# Tuning a minibinder against a KTSC domain-containing protein

The target was a KTSC domain-containing protein from Moraxellaceae, possibly just one domain of it.

Target sequence: MKSEQIIYQEIKDILWSIIPPKESKIAFRGYIYDSPNQLGCHKILDDGQMELIEIPSGILLQLMYLMKDLQKCEIFSQKPWTHFKIIFSKNKMFEVDFAYIPKEDSWVNLIMKGISDLTEEEWKNTGIPKELWEERVRHKGTGTLGRPKSDFYK

Starting minibinder, 78 residues: FKLKAAKEMFLSPRLRKLVERLEKLVDKVKKEAKTLDEFGKLLTEEGEKIIKDATLNRQEGFNMLAQEAIIQVHEEMQ

The site took in the target's S35–Q38 loop and strand, a helix carrying S57, L61 and Y65, and the stretch from V108 to D117, with R136 and K140 nearby. Every structure and outcome here is a model prediction, and experiments might tell another story.

Each mutant was made from the incumbent, the leading design at that point, and judged against it.

## Helices 3 and 4 of the binder

Carrying Q67→M, the complex was predicted to be more stable than with the starting design. The glutamine had rested on the target's Q38 and hydrogen-bonded to its L39 backbone. Methionine lay against the target's L60 instead, while binder E68 gained a hydrogen bond to target S35. Either gain could have repaid the lost bond. This mutant became the incumbent.

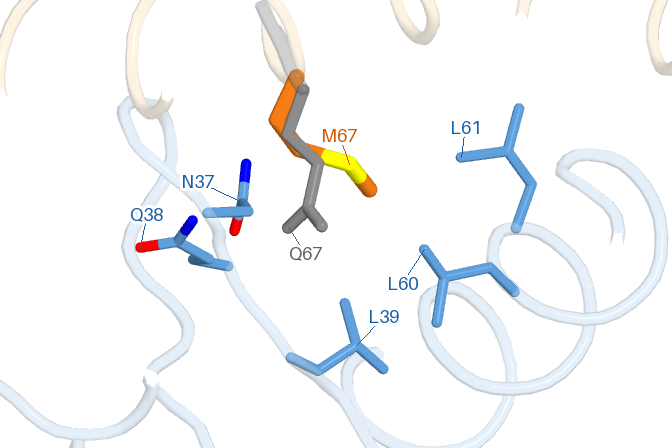
Q67→M near the target's Q38, L39 and L60, with the old side chain gray, the new one orange and target residues blue. The close-ups each come from a single predicted structure, whose polar contacts are dashed; the text follows the consensus of the predictions, so the two can differ.

By the model's reckoning, M64→A + H74→Y made a far weaker binder. The binder's M64 had nestled among the target's V108, I111 and M112, a greasy patch that alanine could hardly reach. Tyrosine kept the histidine's partners, target L61 and Y65, so the lost methionine packing seemed the likelier cause.

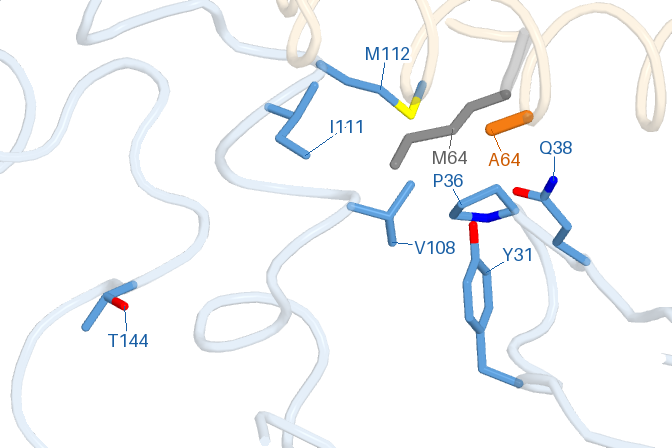
Binder M64→A beside the target's V108, I111 and M112.

The L36→I + D37→P pair hurt predicted binding badly. Binder D37 had hydrogen-bonded to the backbone of the target's S57 and G58, as aspartate often does at the start of a helix. Proline could offer no such bonds. Isoleucine also made less contact than the leucine, which had leaned on target S57 and L61.

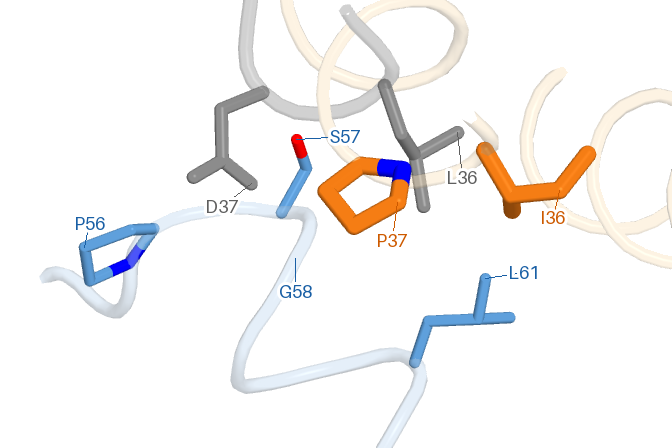
D37→P and L36→I facing the target's P56, S57, G58 and L61.

Introducing L36→I + N57→D + M67→Q increased the predicted affinity. Aspartate kept the asparagine's hydrogen bond to target S116 and added bonds to the backbone of I115 and S116, a plausible source of the gain. Binder Q67 recovered its contacts with target Q38 and L39, and isoleucine sat against target L61. All three changes passed into the new incumbent, which suggested that proline had been the previous mutant's main problem.

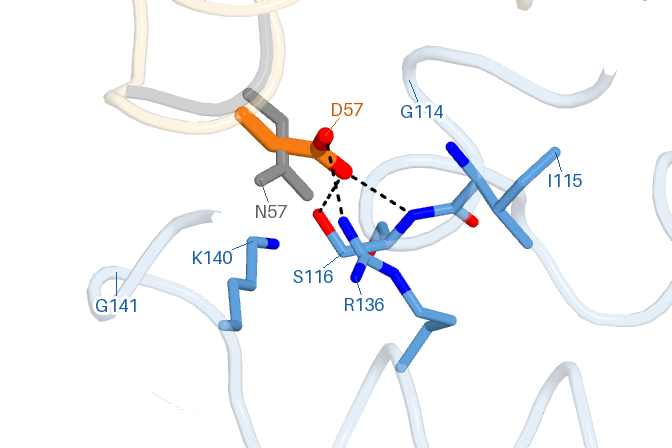
N57→D among the target's G114, I115, S116, R136 and K140.

## The binder's first loop and the target's S35–Q38 edge

With F10→W + E68→L, the modelled complex appeared less stable. Binder F10 had touched the target's M112, L118 and T126 and made backbone hydrogen bonds to I111 and K113. The bulkier tryptophan only rested on K113. Meanwhile, leucine lost the glutamate's bond to the target's N37 backbone, so either change could have been costly.

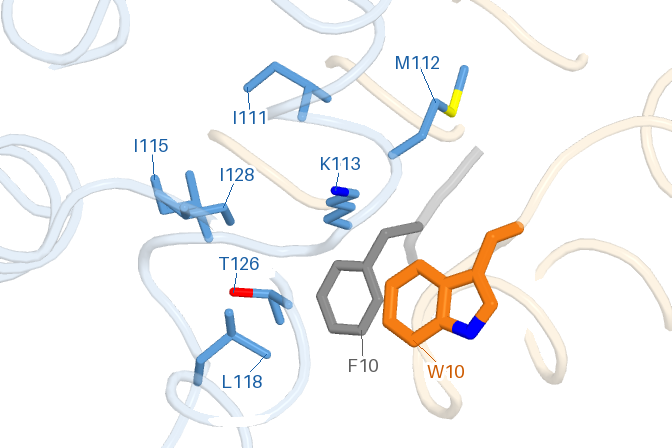
F10→W near the target's M112, K113, L118 and T126.

The model rated L15→K + I36→P + Q67→E a much weaker binder. Lysine traded contact with target K113 for G114 and a bond to the I111 backbone, while glutamate held target Q38 but let go of L39. Proline lost touch with target L61, and neighboring binder D37 lost its bond to target S57. Proline may have distorted helix 3, though the effects could not be separated.

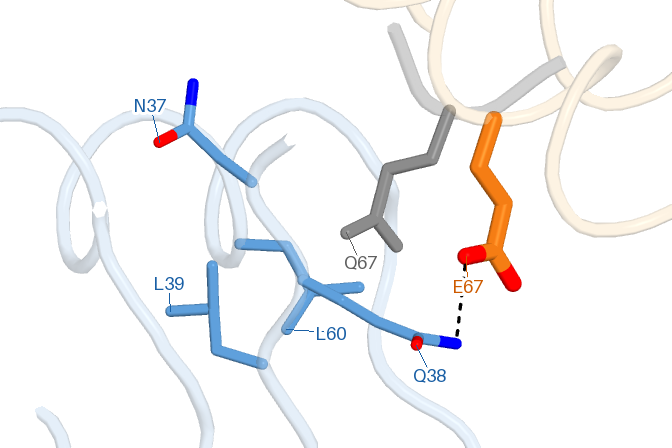
Q67→E alongside the target's N37, Q38, L39 and L60.

On its own, E68→L hurt predicted binding. Leucine still lay against the target's P36, but it could not accept a hydrogen bond from the N37 backbone as glutamate had. Contacts also shifted around the binder's first loop. The simplest reading was that this edge of the target needed a polar partner as well as packing.

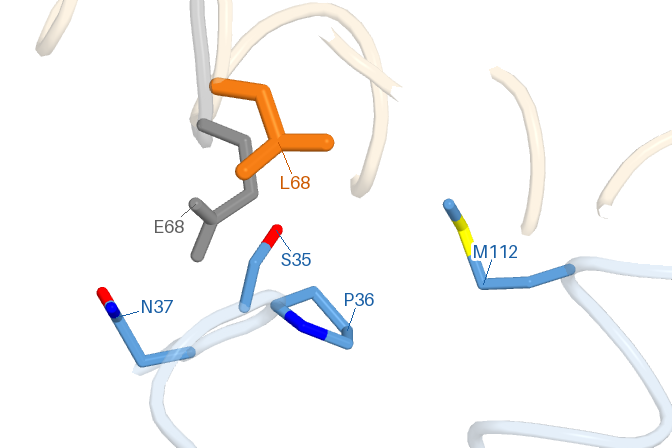
E68→L next to the target's S35, P36 and N37.

Making M9→L + E68→R + I71→L sharply decreased the predicted affinity. Arginine bonded to target S35, but the N37 backbone bond vanished again, as expected when a hydrogen-bond donor replaces an acceptor. Binder L9 touched target M112 in place of P36 and I111, and binder L71 added target Y65 to its predecessor's partners. The contacts did not fully explain so large a drop.

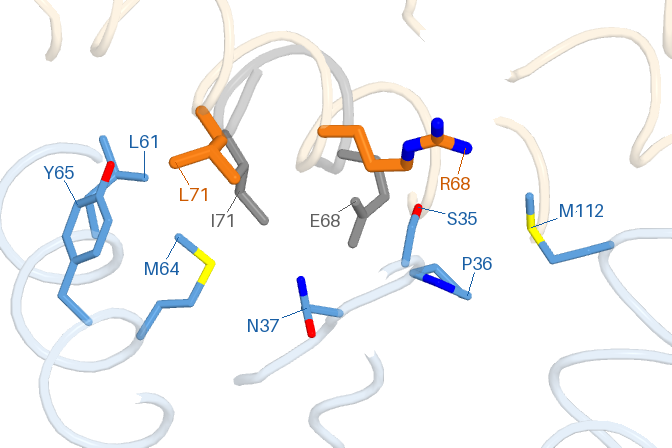
I71→L and E68→R with the target's S35, P36, N37, L61, M64 and Y65.

The complex carrying E8→K + L15→A was computed to be less stable. Reversing the charge at binder position 8 removed a salt bridge to the target's K103, and lysine found no lasting partner. Alanine touched target M112 where leucine had touched K113, and binder S12 lost its hold on target K113 and G114. Either change might have loosened this end of the interface.

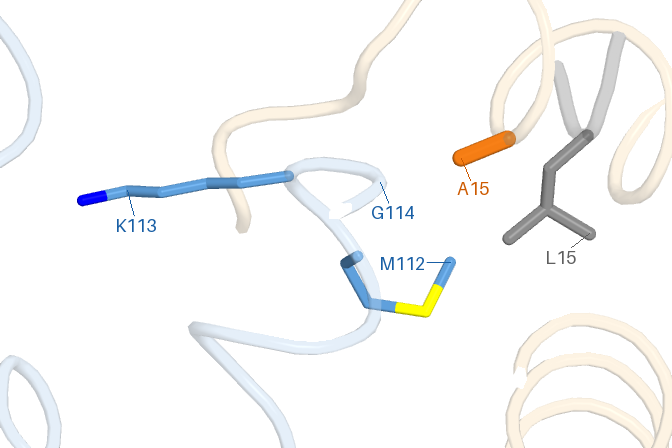
L15→A by the target's M112, K113 and G114.

## Across the binder's face, from the first loop to helix 4

As modelled, D37→S + L56→N + E68→V was a far weaker binder, and it could not be placed reliably on the target. Its new contacts were therefore unknown. It had given up both acidic side chains that bonded to the target's backbone at S57, G58 and N37, plus a leucine lying against target G141 and T142.

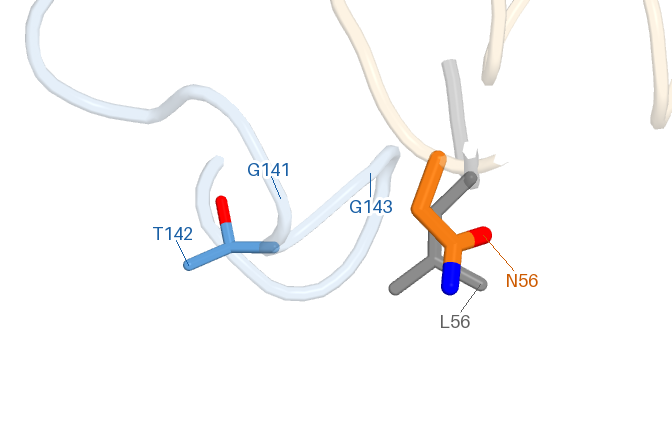
L56→N near the target's G141, T142 and G143, with the mutant laid onto the earlier design's pose.

The F10→D + E60→M pair helped predicted binding. The contacts gave no clear reason: aspartate surrendered the phenylalanine's packing and only grazed target M112 and K113, while methionine merely brushed target I111. The first loop did settle differently, with binder S12 switching its backbone bond from target K113 to M112 and binder M9 reaching target S35. Both changes were carried forward in the new incumbent.

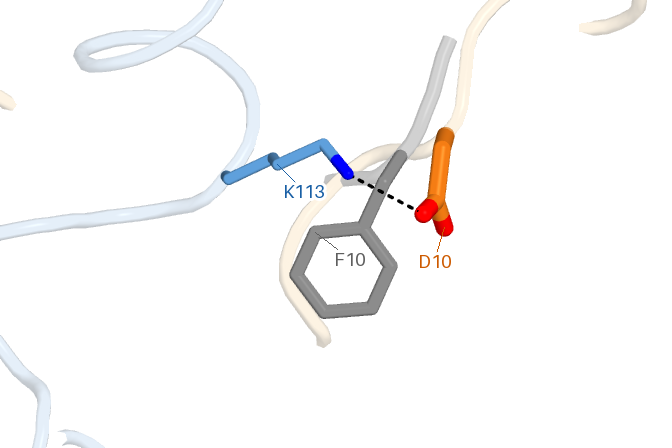
F10→D beside the target's K113, with the old binder laid onto the new pose.

Introducing M9→L + D10→M lowered the predicted affinity. Leucine kept the contact with target M112 but missed S35 and P36, and the new methionine scarcely met target K113. Binder L11 and S12 both lost their contacts with target M112, so the pair may have undone the loop's new arrangement.

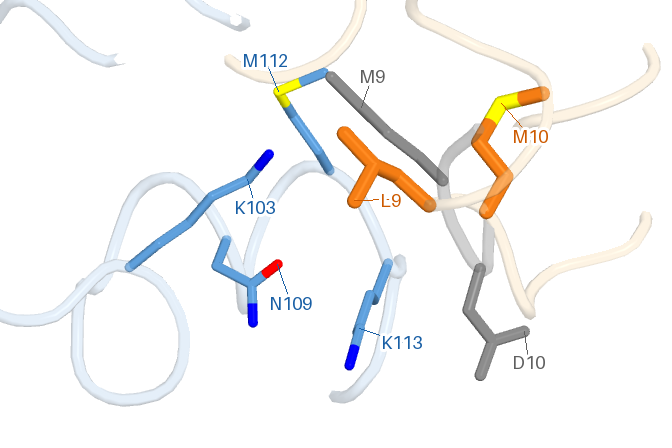
M9→L and D10→M near the target's K103, M112 and K113, with the old binder laid onto the new pose.

Carrying M9→R + D37→E + Q67→M, the predicted complex appeared far less stable. Arginine bonded to target S35 but brought its positive charge close to target K103, and the loop again lost its backbone bond to M112. Glutamate preserved the bonds to target S57 and G58, and methionine returned to target L60. Charge repulsion was a reasonable suspect, though the longer acid might also have fitted poorly.

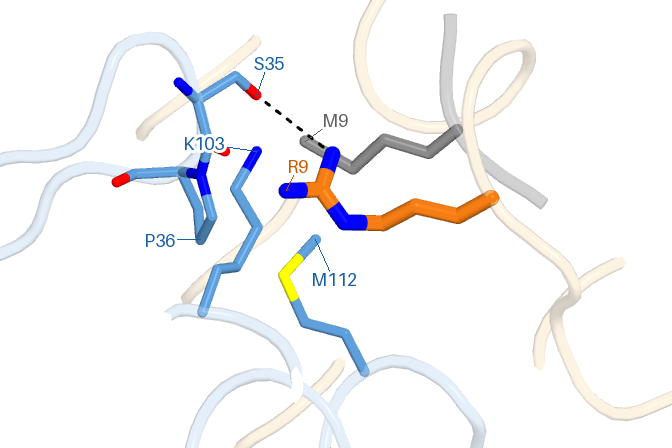
M9→R among the target's S35, P36, K103 and M112.

## Polar partners at the target's S35, N37 and D117

The model judged E8→N + I36→Y + E68→L a weaker binder. Binder E8 had by then been only skimming target S35, and asparagine made no stable contact. Tyrosine settled against target S57 and G58. Leucine forfeited the glutamate's hydrogen bonds to target S35 and N37, echoing the predicted loss from E68→L alone.

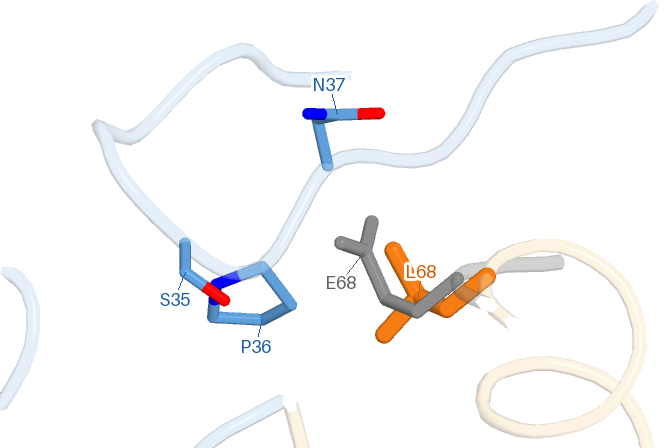
E68→L opposite the target's S35, P36 and N37.

The I36→V + E68→K + I71→L combination hurt predicted binding severely. Lysine kept a bond to target N37 but lost its backbone, along with S35 and P36. Binder L71 moved from target M64 toward S57 and L60, and valine hardly reached the target. Binder D37, though unchanged, lost its bonds to target S57 and G58, so two polar anchors seemed to have slipped together.

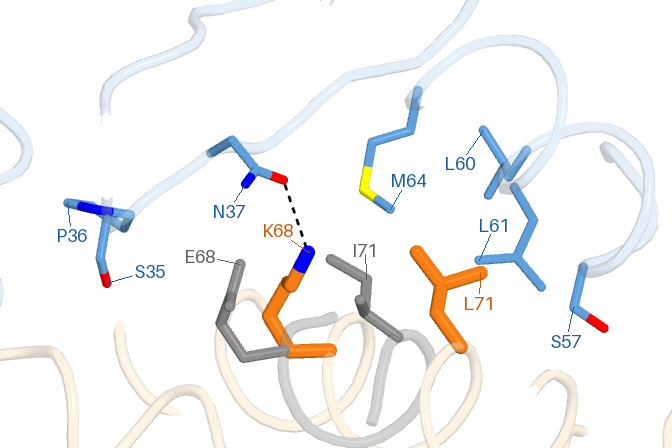
I71→L and E68→K with the target's S35, N37, S57, L60, L61 and M64.

Bringing in D10→V + D57→N + R58→E decreased the predicted affinity. Binder D57 had been forming a salt bridge with target R136, which neutral asparagine could not keep, although its bond to target S116 survived. Glutamate replaced the arginine's salt bridge to target D117 with a meeting of like charges. Valine's contact with target K113 apparently did not make up the difference.

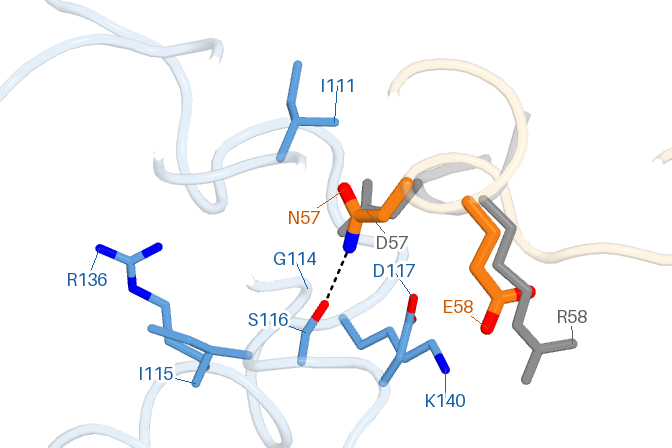
D57→N and R58→E near the target's S116, D117, R136 and K140.

With M9→Q, the modelled complex appeared about as stable as the incumbent's. Glutamine exchanged packing against target S35, P36 and M112 for hydrogen bonds to S35 and K103. Binder E8 gained a bond to target S35 as binder E68 lost one. The trades seemed to cancel, and methionine stayed.

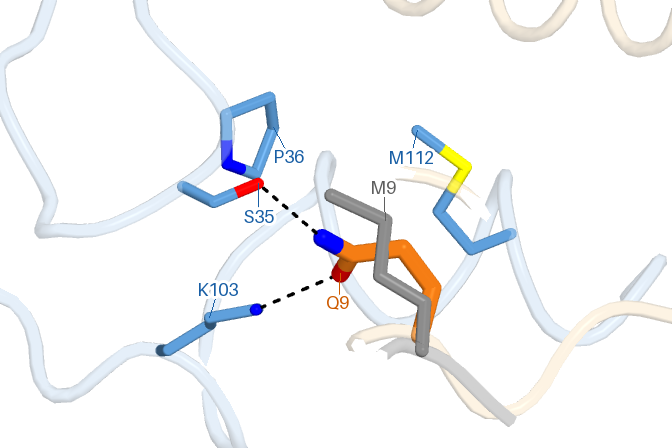
M9→Q beside the target's S35, P36, K103 and M112.

## The interface as a whole

The best design was the incumbent established by F10→D + E60→M. It differed from the start by F10→D + L36→I + N57→D + E60→M and was predicted to bind far better, with a confidently modelled interface.

Its sequence: FKLKAAKEMDLSPRLRKLVERLEKLVDKVKKEAKTIDEFGKLLTEEGEKIIKDATLDRQMGFNMLAQEAIIQVHEEMQ

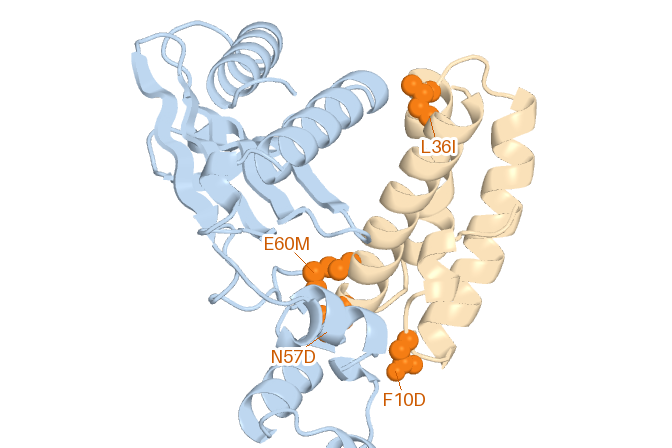
The whole final complex, with the target pale blue, the binder pale orange and side chains that differ from the start as orange spheres.

The predictions favored a hydrophobic center held by well-placed polar groups. At the center, a long nonpolar side chain at binder position 64 covered the target's V108, I111 and M112, supported by binder L11, L15 and L65. Binder I71 met the target's L61 and M64.

Around that center, the predictions favored glutamate at binder position 68 for the target's S35 and N37, the preference best supported by a single change. Evidence from combined changes pointed to aspartate at binder position 37 for the target's S57–G58 backbone, and to binder D57 and R58 opposite target R136 and D117. Binder D10 and M60 earned their places only as a pair, while binder position 9 took methionine or glutamine equally well.

The predictions argued against nonpolar or basic residues at binder position 68. Less certainly, they disfavored proline at binder positions 36 and 37, a small side chain at 64, positive charge near the target's K103 and negative charge facing its D117.